Student: What are we starting from?

The target, a DUF1918 domain-containing protein from Actinomycetes: MRAAVGDRLHVHSRSVGSTPQVAEVIDVQGADGGPPFRVRYPDGHESVVFPGPDCTVEHLQDAPHSATS

The starting design, a 93-residue minibinder: SNYLPARHERLARLAAKKAGLKVKRIELIDYVEEPAPPEEGGGIAINMVAKLFLKDSSIPYYAQIKVYPRKKRRVVTIRDSDGNERARITVKQ

Computed backbone of the complex, before any changes:
Amino acid sequence: MRAAVGDRLHVHSRSVGSTPQVAEVIDVQGADGGPPFRVRYPDGHESVVFPGPDCTVEHLQDAPHSATS
Amino acid sequence: SNYLPARHERLARLAAKKAGLKVKRIELIDYVEEPAPPEEGGGIAINMVAKLFLKDSSIPYYAQIKVYPRKKRRVVTIRDSDGNERARITVKQ
């Protein structure tokens, strides 16, 4: 799995009642854009993760938002 | 620059040996406390990530160490530079 700073990781939970979390990549620890990644969650905490097969990547460069600010 | 506590380092070295790795040095790169799932007894779990520097290669490996104090259970997973699992050990204390 490859990701860059600014990408978003969509972590899918298998726990009952849990919703998927979105975490922003703030540092790439691996070589050539590979894992592990340091990510920031919506509550502001950070962790180093190895994304699983059920994790999806939203690439910042591949999904330009309509924000003009 | 960060030390992994000795008992966790011992488990990480054991798991690394199971993966066929000759570890020169271990560096703690992440420490997080998070809610433990109910199947692990609830309460607070500890997740650590350590970088493994090898004697024979400049390519790093990683140990993920999960501690569930309520169940006295520890899981160590060895990851390669692509994030693939190479070994896993589970122990009860």
């Amino acid at each position: 799995m490859r990701a860059a700073v600014g990408d978003r990781l969509h972590v899918h939970s298998r726990s009952v009642g849990s919703t998927p979390q979105v975490a922003e990549v703030i540092d790439v620890q691996g070589a050539d854009g590979g894992p592990p990644f340091r990510v920031r969650y919506p509550d502001g905490h950070e962790s180093v993760v190895f994304p699983g097969p059920d994790c999806t990547v939203e690439h910042l460069q591949d999904a330009p938002h309509s924000a003009t600010s | 620059s960060n030390y992994l506590p000795a008992r966790h380092e011992r488990l990480a070295r054991l798991a690394a040996k199971k993966a066929g790795l000759k570890v020169k040095r271990i560096e703690l790169i992440d420490y997080v406390e998070e809610p433990a799932p109910p199947e692990e007894g609830g309460g607070i779990a500890i997740n650590m990530v350590a970088k493994l520097f090898l004697k024979d290669s400049s390519i790093p490996y990683y140990a993920q160490i999960k501690v569930y104090p309520r169940k006295k259970r520890r899981v160590v997973t060895i990851r390669d530079s692509d994030g693939n699992e190479r070994a896993r050990i589970t122990v009860k204390q």

Tutor: The binder's first strand lies against the target. Its Ile29 makes a backbone hydrogen bond to target Arg38, its Asp30 forms a salt bridge with that arginine and hydrogen-bonds to the backbone of target Val48, and its Val32 rests on target Ser47. Binder Val49, Tyr62, Gln64 and Arg79 gather around target Phe50. All structures and outcomes here are computed predictions, untested by experiment.

Student: With that design as the reference, is binding lost with the replacements I29E and S81F?

Tutor: No, it is predicted to be preserved. In a shifted pose, binder position 29 loses its bond to target Arg38, while Phe81, in a binder loop, meets target Ala31. New hydrogen bonds to target Gln29 and Ser47 may offset the losses. The reference stays.

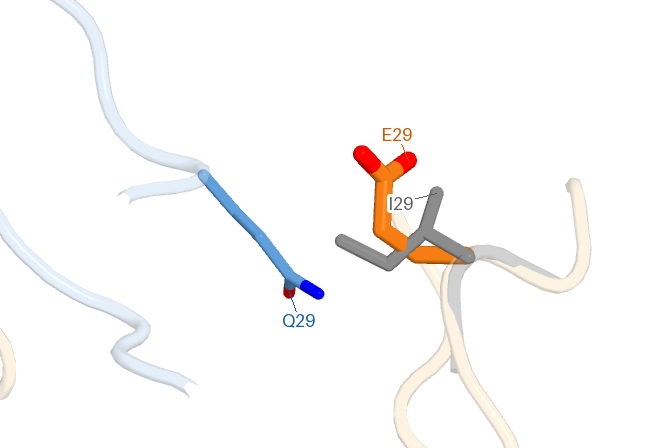
I29E near target Gln29, with the old binder laid onto the new pose, the old side chain gray, the new orange and target residues blue. These views use one predicted model apiece and draw its polar contacts as dashes; the text counts only contacts that most of the models share.

Student: How would you characterise Q64Y with G83V?

Tutor: Very unfavourable: predicted binding suffers badly. Binder Gln64, on strand three, lies against target Phe50, which loop residue Gly83 only grazes. Larger side chains might crowd this spot, but the variant has no reliable pose to inspect.

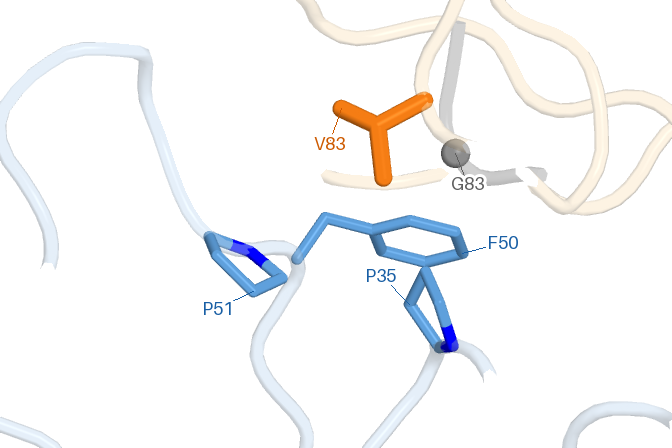
G83V with target Pro35, Phe50 and Pro51.

Student: Is R79F with G83W beneficial, detrimental or neutral?

Tutor: Strongly detrimental in the prediction. Both replacements put rings near target Phe50, and the binder can no longer be placed with confidence. Its loop may need the small, flexible glycine, though neither replacement is tested alone.

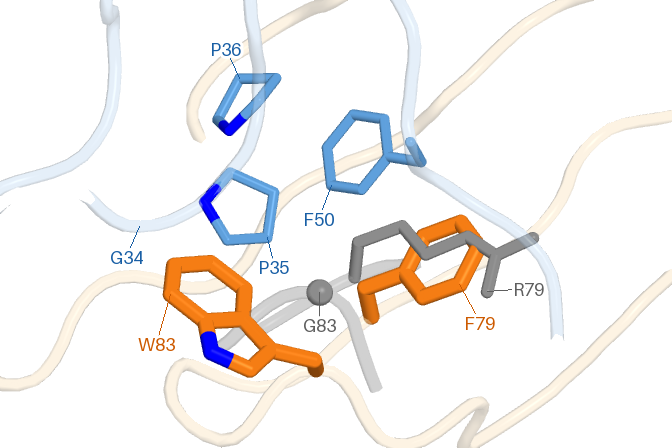
G83W and R79F with target Pro35, Pro36 and Phe50.

Student: Do V49Y and Q64E leave binding unchanged?

Tutor: No, predicted binding falls steeply. Binder Val49, on strand two, normally nestles against target Val48 and Phe50. A bulky ring and a nearby negative charge may suit that hydrophobic patch poorly, but no dependable pose emerges to show it.

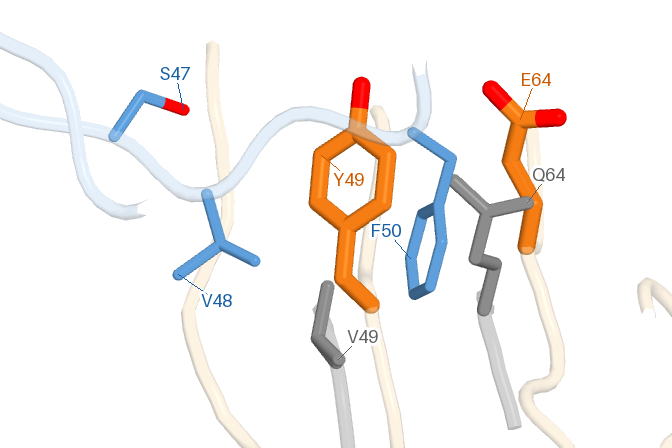
V49Y and Q64E with target Ser47, Val48 and Phe50.

Student: Is binding lost with Y62M and R79E?

Tutor: No, it is expected to hold about level. The pose shifts, yet binder Met62 still covers target Pro36 and Phe50, and binder Glu79 still leans on that phenylalanine. Both positions seem to allow some variety. The starting design remains the reference.

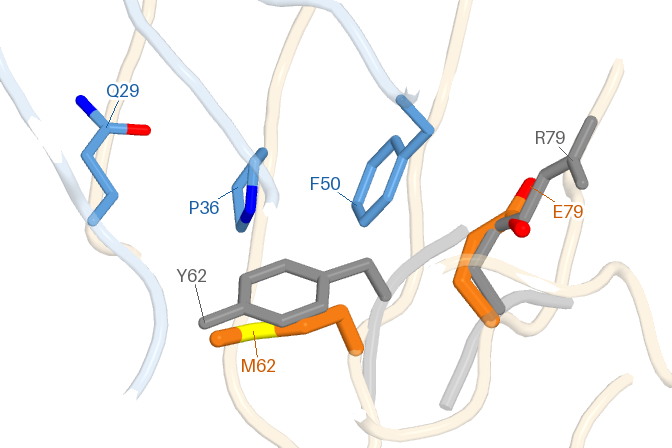
Y62M and R79E with target Gln29, Pro36 and Phe50.

Student: What is the effect of K17R with R79Y?

Tutor: Very favourable: predicted binding improves greatly, and this becomes the reference. Binder position 17, in the first helix, has no steady target contact before or after. Tyr79, on strand four, takes over arginine's contact with target Phe50, and ring-against-ring packing plausibly helps, although it isn't isolated. The earlier phenylalanine here may have been undone by G83W. Binder Asp30 also trades its bond to the target's Val48 backbone for one to target Gln29, and target Arg38 gains packing from binder Val32 while losing its bond to binder Ile29.

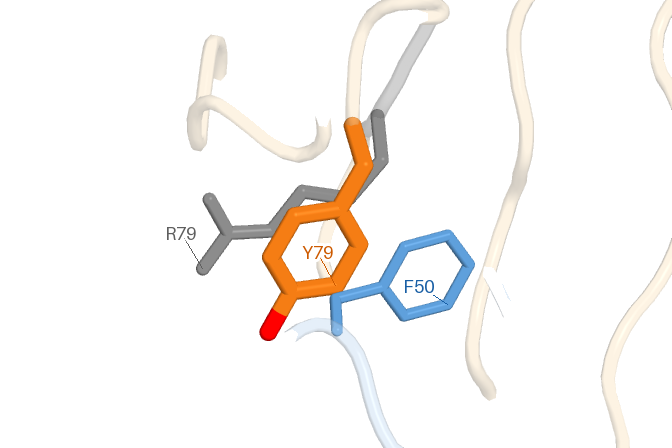
R79Y with target Phe50.

Student: Which label fits D30E with Q64R?

Tutor: Detrimental, by prediction. Binder Glu30 keeps the salt bridge to target Arg38, but the longer side chain brings its charge close to target Asp27, probably causing repulsion. Binder Arg64 loses glutamine's packing on target Phe50 and the hydrogen bond it makes in the reference to target Val48's backbone.

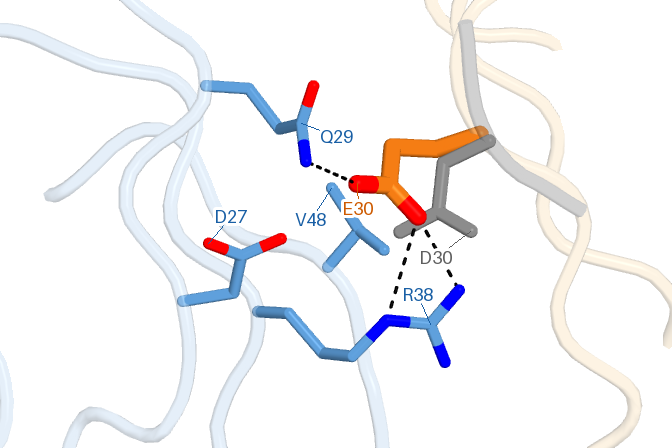
D30E with target Asp27, Gln29, Arg38 and Val48.

Student: Is binding unchanged by V32N and N47W?

Tutor: No, modelled binding drops sharply. Binder Asn32 bonds to the backbone of target Glu46 but gives up valine's packing on target Arg38, Glu46 and Ser47. On binder strand two, Trp47 loses asparagine's hydrogen bonds to target Ser47 and Val48 and finds no lasting contact instead.

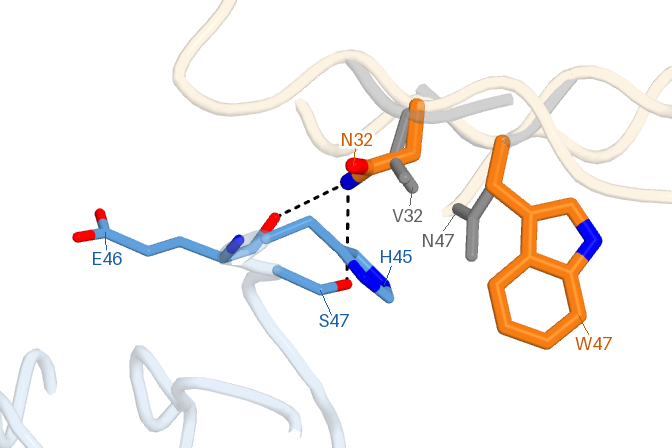
V32N and N47W with target His45, Glu46 and Ser47, the old binder laid onto the new pose.

Student: Do L28K and Y31Q cost any binding?

Tutor: No, a gain is predicted, and this variant becomes the reference. On the binder's first strand, position 28 has no steady target contact and position 31 only brushes target Arg38, before and after. Binder Ile29 now rests on target Pro36, but the replaced residues' own contacts don't explain the gain.

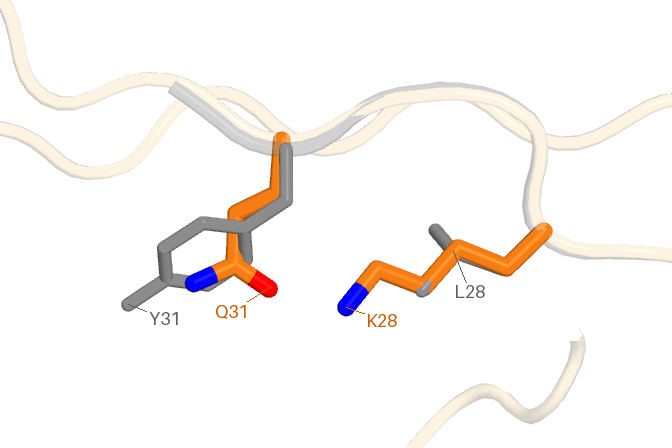
Y31Q and L28K, with no target residue close enough to draw.

Student: How would you describe the effect of D30T with E34H?

Tutor: Very unfavourable for predicted binding. Binder Thr30 still touches target Gln29 and Val48, but loses the hydrogen bond to the former and the salt bridge to target Arg38. Further along the strand, His34 loses glutamate's bond to target Ser47. Packing alone apparently cannot replace these polar links.

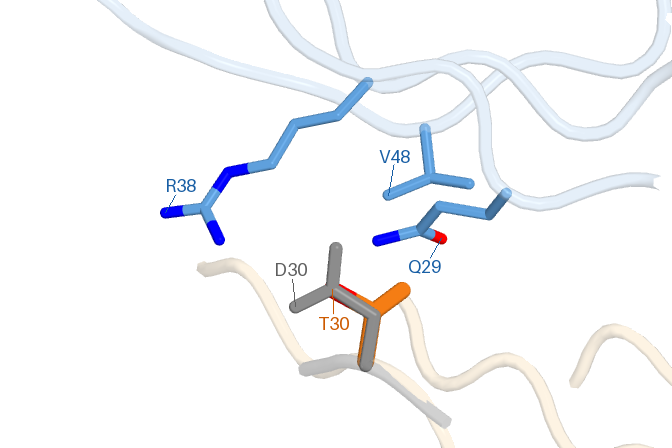
D30T with target Gln29, Arg38 and Val48.

Student: Beneficial, detrimental or neutral: D30H with Q64L?

Tutor: Predicted to be severely detrimental. Histidine lacks the negative charge that pairs with target Arg38, and leucine's side chain cannot hydrogen-bond to target Val48. That is chemical inference, since the variant has no trustworthy pose.

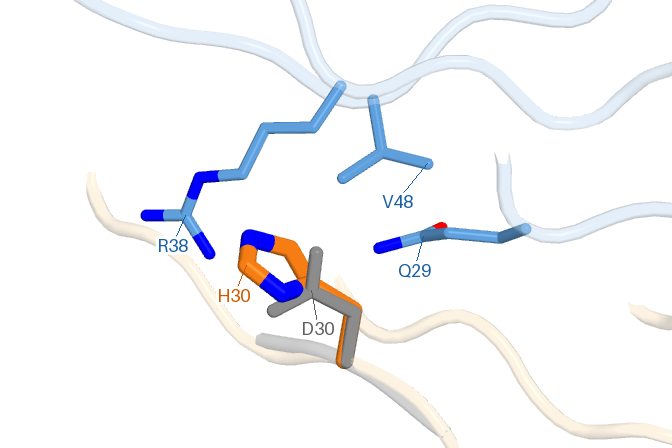
D30H with target Gln29, Arg38 and Val48, the variant laid onto the earlier design's pose.

Student: Does binding stay the same with P35Y and Y62L?

Tutor: No, computed binding goes far down. Tyr35, on the binder's first strand, keeps proline's contact with target His45 and adds a hydrogen bond to target Asp43. Binder Leu62 still meets target Pro36 and Phe50. Binder Ile29 leaves that proline, but the contacts hardly explain so large a fall.

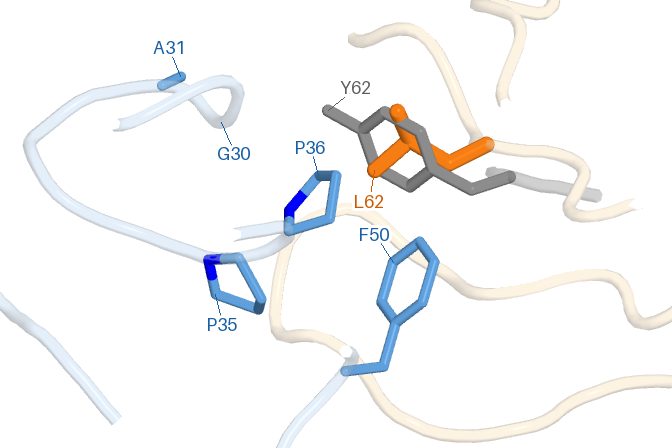
Y62L with target Pro35, Pro36 and Phe50.

Student: Is binding lost with V32Q and N47L?

Tutor: Yes, predicted binding declines greatly. Binder Gln32, like asparagine before it, swaps valine's packing for a bond to target Glu46's backbone. Binder Leu47 cannot keep the bond to target Val48's backbone. The pose shifts, and binder Asp30 parts from target Gln29.

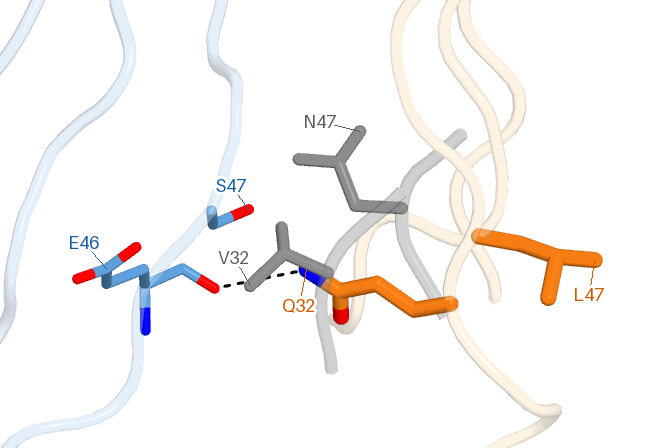
V32Q and N47L with target Glu46 and Ser47, the old binder laid onto the new pose.

Student: What effect do I29H and Q64I have?

Tutor: A very unfavourable one on modelled binding. Binder position 29 moves from target Pro36 to target Gln29. Binder Ile64 still touches target Phe50 but loses the bond to target Val48, and binder Val49 slips off the phenylalanine. Position 64 may need hydrogen bonding as well as packing.

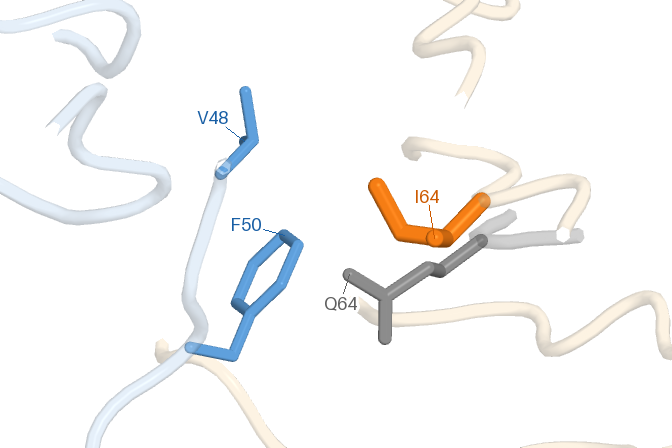
Q64I with target Val48 and Phe50.

Student: How would you label D30Q with D82V?

Tutor: Detrimental, as predicted binding weakens. Binder Gln30 hydrogen-bonds to target Arg38 but, being neutral, forms no salt bridge, and it loses target Gln29. Binder loop position 82 only skims the target either way, so position 30 is the likelier cause.

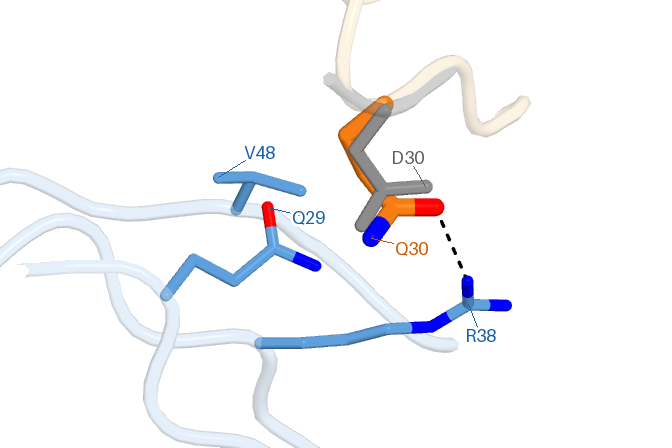
D30Q with target Gln29, Arg38 and Val48.

Student: Do Q31S and V49M leave binding unchanged?

Tutor: No, it is expected to go down. Binder position 31 still just grazes target Arg38. Binder Met49 reaches further than valine, adding target Pro36 and Val49, but binder Tyr62 loses target Pro36 and binder Gln64 loses target Phe50. The longer side chain may displace its neighbours.

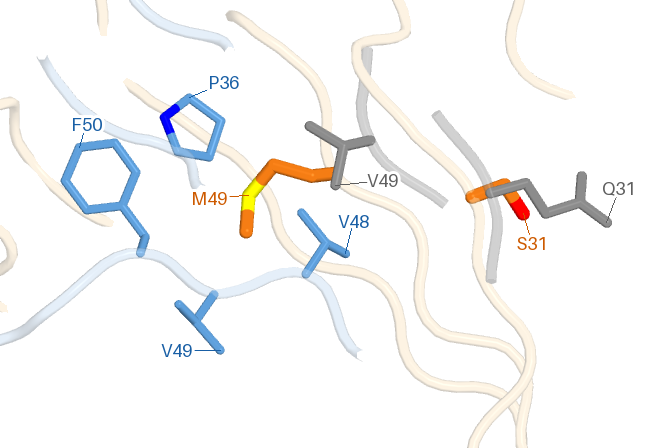
V49M and Q31S with target Pro36, Val48, Val49 and Phe50.

Student: Which design is best overall?

Tutor: The one carrying K17R, L28K, Y31Q and R79Y. It is predicted to bind far better than the start, with a confidently modelled interface.

Its sequence: SNYLPARHERLARLAARKAGLKVKRIEKIDQVEEPAPPEEGGGIAINMVAKLFLKDSSIPYYAQIKVYPRKKRRVVTIYDSDGNERARITVKQ

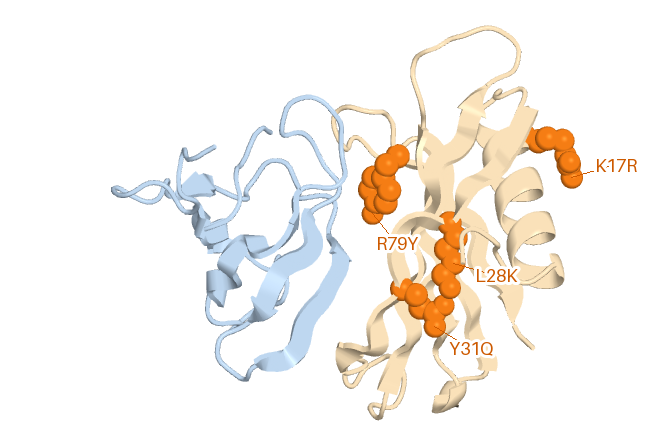
The final complex, target pale blue and binder pale orange, with side chains that differ from the start as orange spheres.

Student: So what does this target want from a binder?

Tutor: The predictions favour close packing around target Phe50, supplied by a compact binder Val49, by Tyr62, where methionine seems tolerated, and by Tyr79. They favour the amides of binder Asn47 and Gln64 for bonding to target Val48's backbone. Along the binder's first strand, they favour a short acid, Asp30, against target Arg38 and Gln29, and a small hydrophobic Val32, with Ile29, Glu34 and Pro35 meeting target Pro36, Ser47 and His45 respectively.

They argue against lengthening or neutralising binder Asp30, making position 32 polar, replacing either amide, or adding bulk at 49 or 83. Because the replacements come in pairs, each of these preferences remains an inference.